The target is an acetyltransferase (GNAT) family protein from Actinomycetes.

Target sequence: MLTLTRTDGYELCTDPDRIDVDRVHRWLSTEAYWARDRPYEVTARAIANSMVFGVYRPGDGIQVAFARVVTDRATVAWLSDVFVDPAERGRGLGGWLAATARDAVTELGVYRMLLATDDAHGVYAQVGFTSLAKPQNLMELMRPQPWVTPVTDKEPNRLRPLR

Starting binder sequence: GRSERIRELVEEFLEEYLKSPGGDPARAERARELAEELAEALEAGDKSRAADALVKLQIRLYVLAILIGKPEEPQRYDREIQELVNEQ

In silico complex, binder last:
């Protein structure tokens, strides 16, 4: 368990029991374009099987940010579901989560850390991520998400723009 | 002083880490290096350097605990080291 405190009182903690799963589920299922309509049970299972990072507001301790890392703790890590409450953006919390996750993965000895982003390349570049040198070496098997209405809804899953 | 206490706390943790399956002397040495860097920064009164070294040490101890399957073990060490750093 890791607990870090910033000078402005925000706290970053890796205790899975502190994660507000209801809050993270609402954020990801309604505000994250990559996770729109994700069921609660899927979010809960993902949290239970990942290294998790929460940020908590000074004073009331309400969780205001989240990140998770999927990893075998040995060879590869995937930074996923990074989200900051829109009301708390502009305070460097997302960068703090990403940097802490990077440092934990580095200290594990994991030599390859991946992420996917449509629109935050600059944020992750500040943390040291780069475009793939050989993007053609990554392949995916994409299946329809089992919780999306399959035949009558052709709209893509999209995060509503953040303010 | 507090520098010696920090080194003692880290060595106490590392003693348990090295006894565990998956304990690795090279990883333990990295933690000792970070504890020494923290101790030196505190002795120099260099608050910025001490803050940076503390974060690195905390992350290293967290990772070591994960690797031996004891993710909660650093909690007391983390708290005690943080208290020592914050003594004035």
């Amino acid at each position: 368990m890791l607990t870090l405190t910033r000078t402005d009182g925000y706290e970053l903690c890796t205790d899975p029991d502190r994660i507000d799963v209801d809050r993270v589920h609402r954020w990801l299922s309604t505000e994250a374009y990559w996770a729109r309509d994700r069921p609660y049970e899927v979010t809960a299972r993902a949290i239970a099987n990942s290294m998790v990072f929460g940020v908590y507001r000074p004073g009331d301790g309400i969780q205001v940010a989240f990140a998770r890392v999927v990893t075998d703790r040995a060879t590869v890590a995937w930074l996923s579901d990074v989200f900051v409450d829109p009301a708390e953006r502009g305070r460097g919390l997302g960068g703090w989560l990403a940097a802490t996750a990077r440092d934990a993965v580095t200290e594990l000895g994991v030599y390859r850390m991946l992420l996917a982003t449509d629109d935050a390349h600059g944020v992750y570049a500040q943390v040291g991520f780069t475009s793939l040198a050989k993007p053609q070496n990554l392949m995916e098997l994409m299946r329809p998400q089992p919780w999306v209405t399959p035949v009558t809804d052709k709209e893509p899953n999209r995060l509503r723009p953040l303010r | 002083g507090r520098s010696e206490r920090i080194r003692e706390l880290v060595e106490e943790f590392l003693e348990e880490y090295l006894k565990s399956p998956g304990g690795d002397p090279a990883r333990a040495e990295r933690a000792r290096e970070l504890a020494e860097e923290l101790a030196e920064a505190l002795e120099a009164g260099d608050k910025s350097r001490a803050a940076d070294a503390l974060v690195k040490l905390q992350i290293r101890l967290y990772v070591l605990a994960i690797l031996i399957g004891k993710p909660e073990e650093p909690q007391r060490y983390d708290r005690e080291i943080q208290e020592l750093v914050n003594e004035q």

Every structure and binding effect described here is a computed prediction, not a measurement.

Does a variant carrying R30L, V55I and Q82S gain or lose predicted affinity? In the parent, the best binder so far, R30 on helix 2 forms a salt bridge with target E107, V55 on helix 3 rests against target L4, and Q82 on helix 4 grazes target T3 and T5.

Result: It loses predicted affinity. I55 still meets L4, but L30 and S82 make no steady contact. The missing salt bridge is a plausible cause.

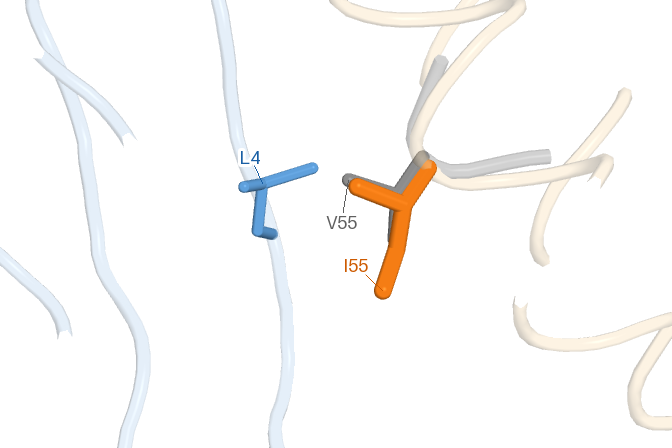
V55I beside target L4, with the old side chain gray, the new one orange and target residues blue. Throughout, dashed lines are the polar contacts of just the one model drawn; the description keeps to bonds found in a majority of the models.

Do R60N, V63Y and I66Q, all on helix 3, sacrifice predicted binding strength? R60 pairs with target E107, V63 sits against target A104, E107 and L108, and I66 touches target R73.

Result: Yes, modelled strength falls. N60 hydrogen-bonds to E107, Y63 reaches target M51 but leaves E107, and Q66 loses steady contact. Binder Q58 and Y62 also shed contacts, suggesting that the bulky tyrosine shifts the helix.

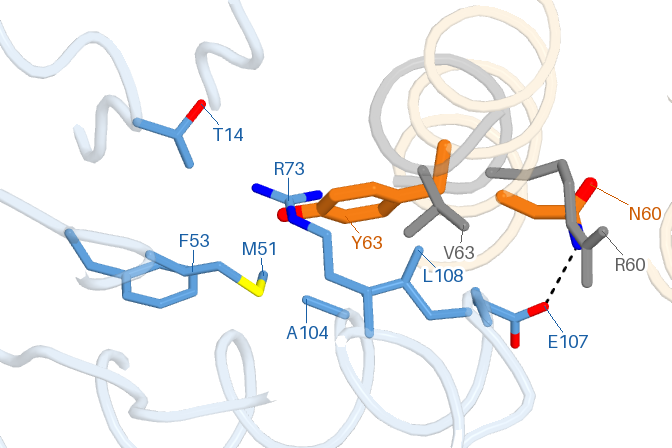
V63Y and R60N near target M51, A104, E107 and L108.

If only predicted improvements are worth keeping, does R30L with Q58E and I59M qualify? R30 pairs with target E107. On helix 3, Q58 touches target L4 and hydrogen-bonds to the target's T3 backbone, while I59 contacts target L2, D103, A104 and E107.

Result: It doesn't; predicted binding goes down. M59 keeps the same partners, but the R30 bridge disappears and E58 only brushes L2 and T3. Unlike glutamine, a charged glutamate cannot donate a hydrogen bond, which may contribute.

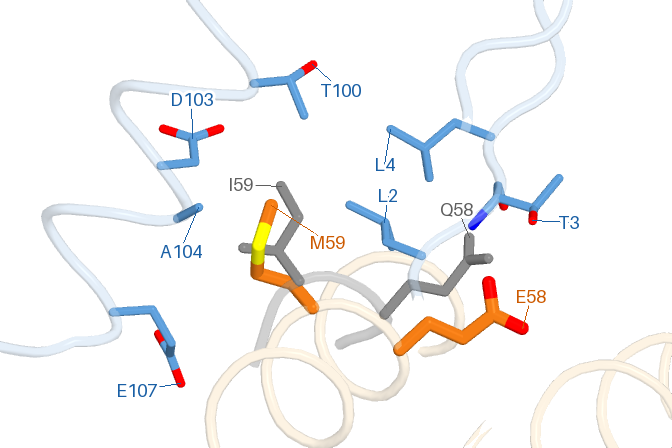
I59M and Q58E near target L2, T3, L4, D103, A104 and E107.

Would one anticipate weaker predicted binding from R60A, Y62F and P74W? R60 pairs with target E107, Y62 on helix 3 lies against target M1, L2, T14 and M51, and P74 on helix 4 skims M1.

Result: No, comparable binding is predicted, and the parent stays. F62 keeps the tyrosine's partners, A60 touches E107, and W74 hydrogen-bonds to the M1 backbone. The tyrosine hydroxyl and the R60 charge seem dispensable here, though new contacts could mask a cost.

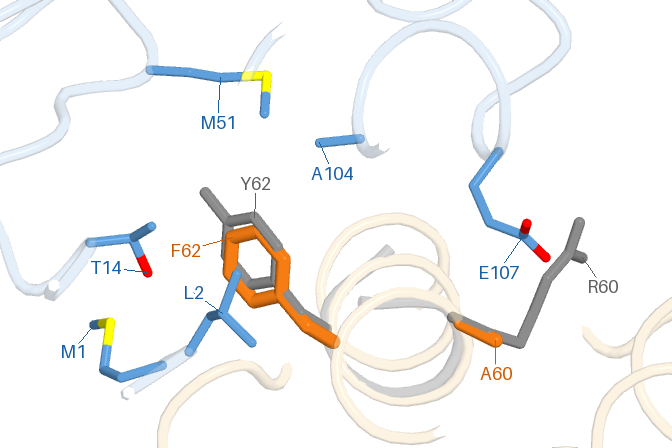
Y62F and R60A near target M1, L2, T14, M51 and E107.

Tell me whether I66L, E72N and Q75E raise or lower predicted affinity. I66 touches target R73. On helix 4, E72 lies near the like-charged target D17, and Q75 rests against target M1.

Result: Predicted affinity rises, and this variant becomes the parent. L66 contacts target M51 as well as R73, and its backbone hydrogen-bonds to R73. N72 just grazes M1, and E75 keeps its M1 contact. Closer packing and relief of charge repulsion may both help.

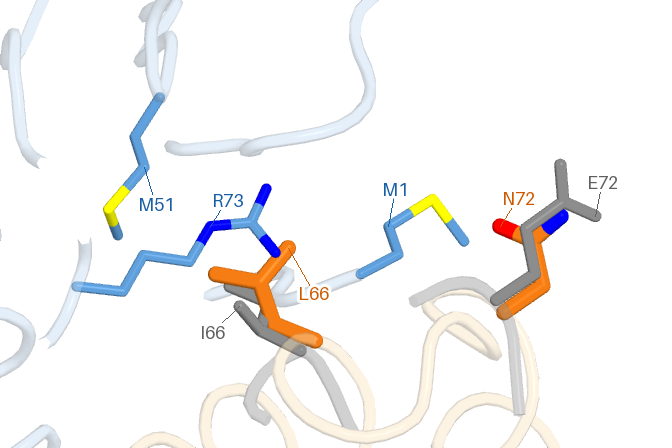
I66L and E72N near target M1, M51 and R73.

Is computed strength sacrificed by L34Y, R60L and A65S? L34 on helix 2 and A65 on helix 3 have no steady target contact, while R60 holds target E107 through packing, a salt bridge and a hydrogen bond to its backbone.

Result: No, computed strength is preserved, and the parent stands. L60 still leans on E107, Y34 hydrogen-bonds to it, and S65 brushes target M1. These may offset the lost bridge and binder I59's departure from E107.

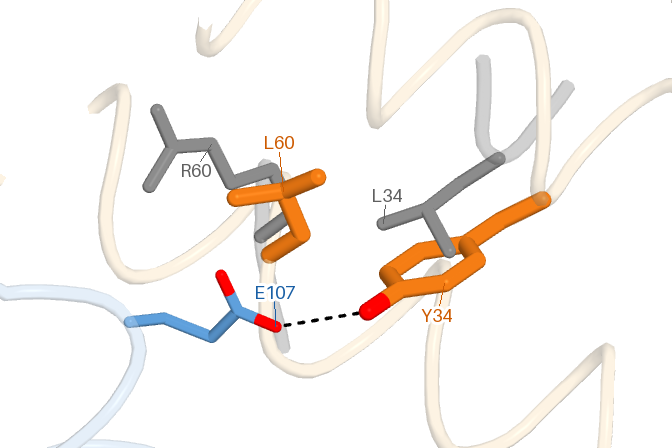
R60L and L34Y beside target E107.

Does the variant with Y62F, L66R and P71E qualify as a predicted improvement? Y62 covers target M1, L2, T14 and M51, L66 meets target M51 and R73, and P71, in a loop, makes a backbone hydrogen bond with M1.

Result: It doesn't; predicted binding drops sharply, and the binder cannot be placed reliably. Since Y62F was tolerated earlier, suspicion falls on putting a positive charge beside R73 or removing the loop's rigid proline.

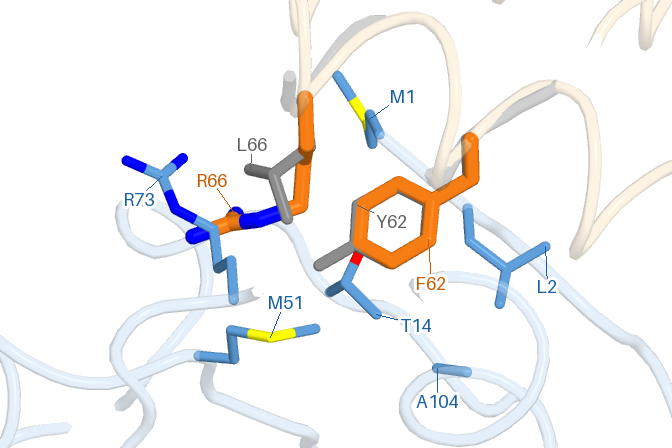
Y62F and L66R near target M1, L2, T14, M51 and R73.

Should we expect L34Y, V55T and R60L to bind less well than the parent? L34 has no steady partner, V55 touches target L4, and R60 holds target E107.

Result: No, similar binding is expected, so nothing is carried forward. Y34 and L60 again engage E107, while T55 hardly reaches L4 and binder L66 loses its packing. A firm nonpolar contact at position 55 appears unnecessary.

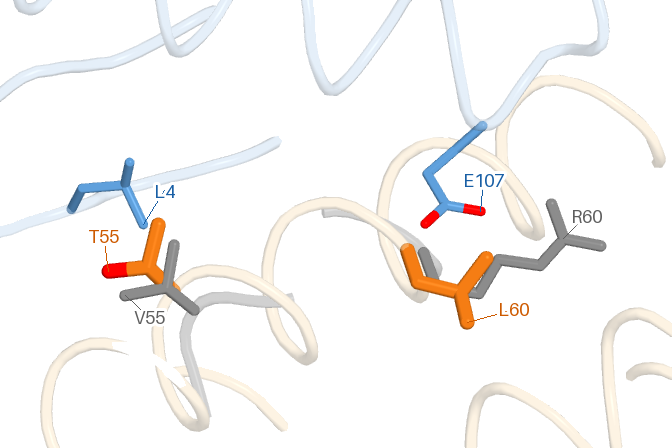
R60L and V55T near target L4 and E107.

Is predicted affinity gained or lost with R27E, V55F and N72M? R27 on helix 2 hydrogen-bonds to the backbone of target L108, V55 touches target L4, and N72 grazes target M1.

Result: Much predicted affinity is lost, and no trustworthy binding arrangement emerges. Glutamate cannot replace arginine as a donor and brings negative charge near target E107. Phenylalanine may also crowd L4, but neither explanation is isolated.

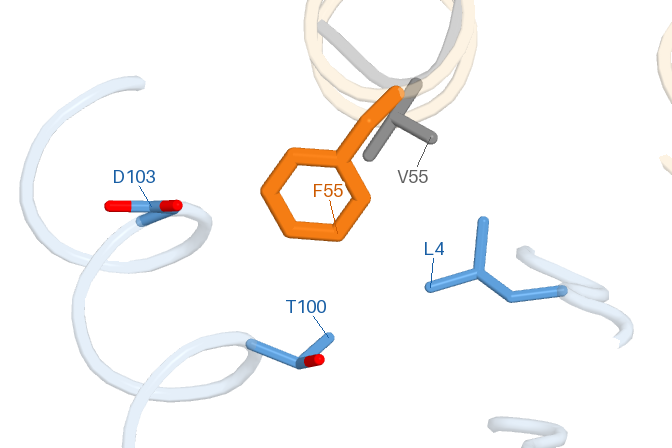
V55F near target L4, T100 and D103.

Do Y62D, L67K and N72M cost any modelled strength? Y62 lies against target M1, L2, T14 and M51, L67 on helix 3 contacts target L108, and N72 skims M1.

Result: Yes, modelled strength falls steeply, leaving the binder's position uncertain. Aspartate and lysine are costly to remove from water, so they probably suit these largely nonpolar surfaces poorly.

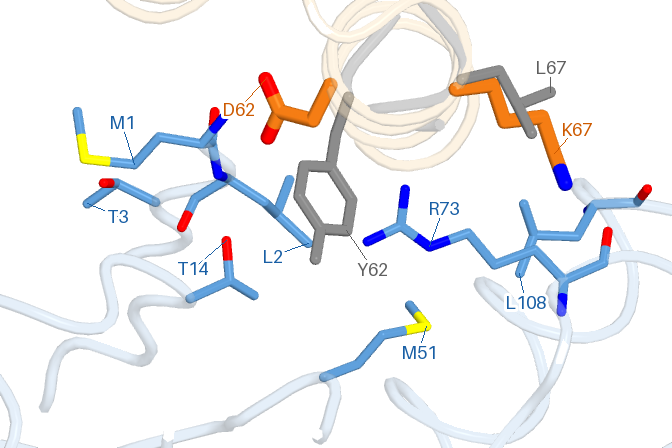
Y62D and L67K, laid onto the parent's pose, near target M1, L2, T14, M51 and L108.

With a budget only for predicted gains, would we keep V63M, L66Y and E75Y? V63 meets target A104, E107 and L108, L66 meets target M51 and R73, and E75 touches target M1.

Result: We wouldn't; predicted binding is far weaker, with no dependable placement. All three side chains grow, so crowding is a reasonable guess, though there are no reliable contacts to confirm it.

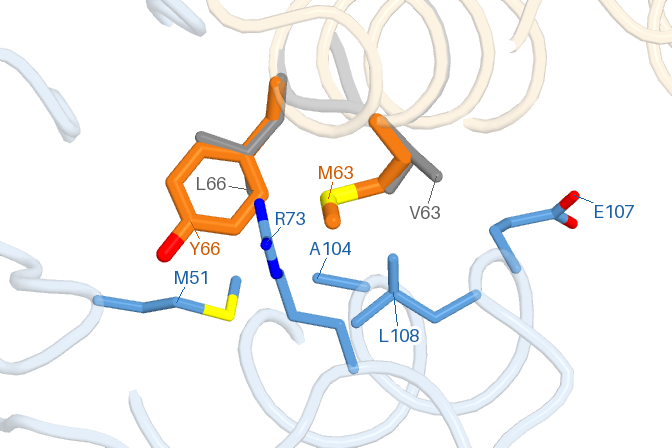
V63M and L66Y near target M51, R73, A104, E107 and L108.

Would one anticipate weaker predicted binding with R60K, V63N and L66Q? R60 pairs with target E107, V63 sits against target A104, E107 and L108, and L66 contacts target M51 and R73.

Result: Yes, much weaker binding is predicted. K60 keeps a salt bridge, and N63 hydrogen-bonds to E107 and the A104 backbone. However, Q66 scarcely reaches R73, and binder R30 loses its bridge. The new polar bonds apparently cannot make up for the lost bridge and nonpolar surface.

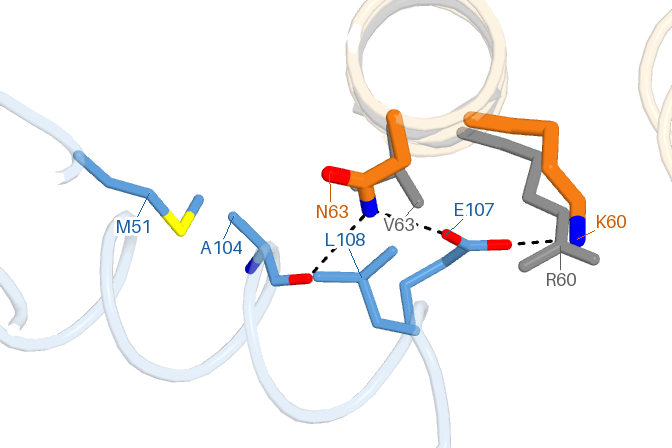
V63N and R60K near target M51, A104, E107 and L108.

Which way does predicted affinity go with R27W, I59V and Y62V? R27 bonds to the target's L108 backbone, I59 contacts target L2, D103, A104 and E107, and Y62 covers target M1, L2, T14 and M51.

Result: Predicted affinity falls a long way, and the complex cannot be modelled with confidence. The smaller valines may leave gaps, and tryptophan is unlikely to reproduce the arginine's hydrogen bond.

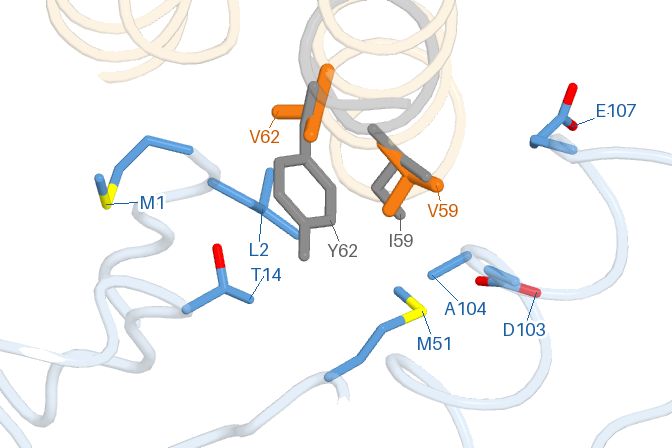
I59V and Y62V near target M1, L2, T14, M51, D103, A104 and E107.

Do R30K, L67F and N72V give up predicted strength? R30 pairs with target E107, L67 touches target L108, and N72 grazes target M1.

Result: Yes, a great deal of predicted strength goes, along with any reliable placement. Lysine keeps the charge and phenylalanine stays nonpolar, so reach and shape may matter here, but the cause is unresolved.

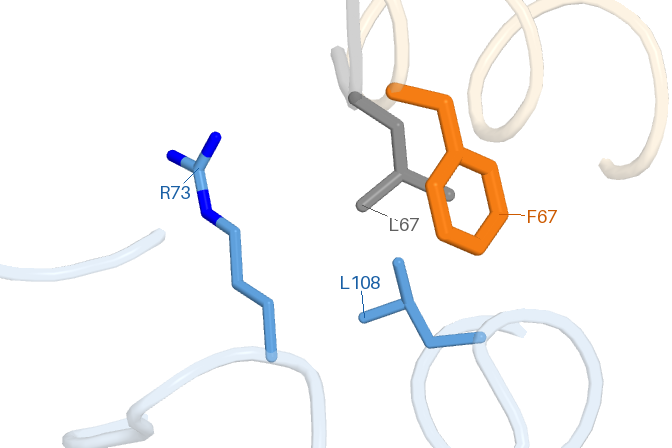
L67F near target R73 and L108.

Does Y62F with V63Q and D78E count as a predicted improvement? Y62 covers target M1, L2, T14 and M51, V63 meets target A104, E107 and L108, and D78 on helix 4 skims M1.

Result: It doesn't; predicted binding plunges, and the binder's position is unclear. V63Q is the leading suspect, since every replacement of this compact, nonpolar residue has come in a variant predicted to be weaker.

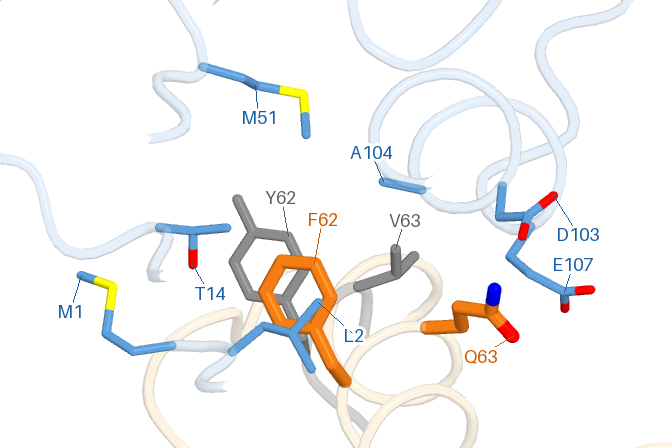
Y62F and V63Q near target M1, L2, T14, M51, A104 and E107.

Should we expect R60L, P74A and D78N to bind less well than the parent? R60 holds target E107, while P74 and D78 only brush target M1.

Result: No, better binding is expected, and this variant becomes the parent. L60 and binder R30 both nestle against E107, N78 grazes target L2, and A74 has no steady partner. Binder V55 and I59 actually lose contacts, so the contacts don't explain the gain. Earlier R60L variants were flat, hinting that the helix 4 edits contribute.

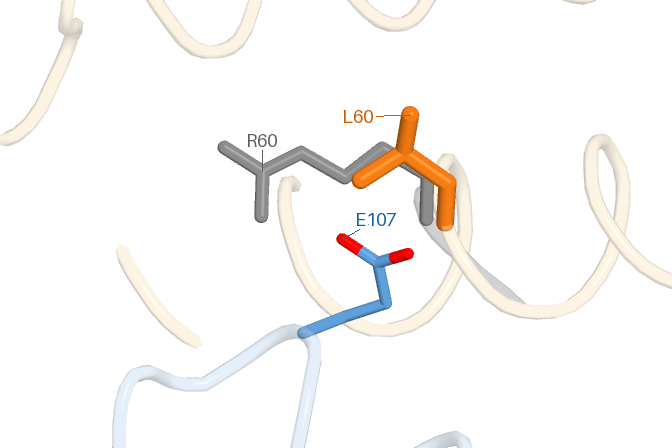
R60L beside target E107.

Tell me whether V55L, L60I and Y62V gain or lose predicted affinity. V55 now just skims target L4, L60 leans on target E107, and Y62 covers target M1, L2 and T14.

Result: They lose predicted affinity heavily, and no reliable placement is found. Losing the ring at position 62 is a likely factor, as in the other variants that removed it.

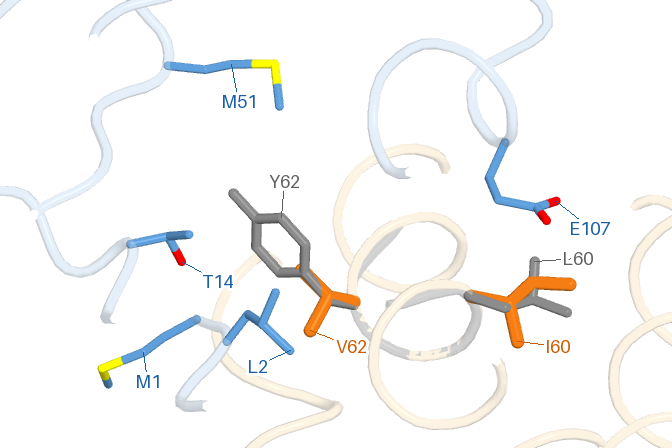
Y62V and L60I, laid onto the parent's pose, near target M1, L2, T14, M51 and E107.

The best design overall carries R60L, I66L, E72N, P74A, Q75E and D78N. It is predicted to bind far better than the start, with a confidently modelled interface.

Final binder sequence: GRSERIRELVEEFLEEYLKSPGGDPARAERARELAEELAEALEAGDKSRAADALVKLQILLYVLALLIGKPNEAERYNREIQELVNEQ

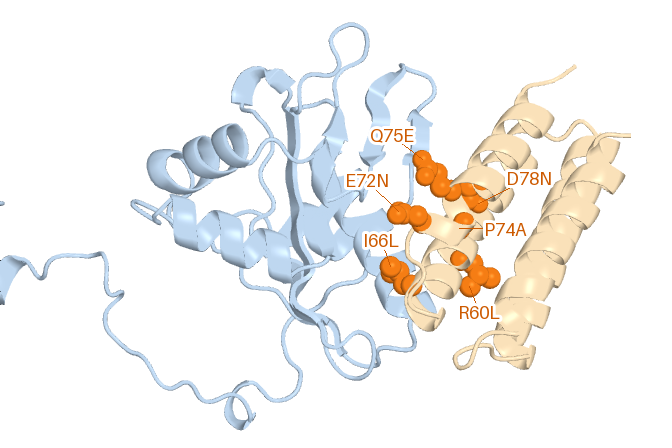
The final complex, with the target pale blue, the binder pale orange and side chains that differ from the start as orange spheres.

What does this target want from a binder? With the caution that every edit came in company, the predictions favor a mostly nonpolar face on helix 3: isoleucine at 59 against target D103 and A104, an aromatic ring at 62 over target M1, L2 and T14, compact valine at 63 against target A104, E107 and L108, and leucine at 67 beside L108. Leucine is also favored at 66, although it has no steady contact in the final model.

Around that face, they favor keeping binder R27 for hydrogen bonds to the target's E107 and L108 backbone, R30 for its salt bridge with E107, Q58 against target L4, and P71 and E75 against target M1. Position 60 needs no charge, and leucine serves there. They argue against losing the ring at 62, against polar or bulkier side chains at 63, 66 and 67, and, more tentatively, against a negative charge at 72 near target D17.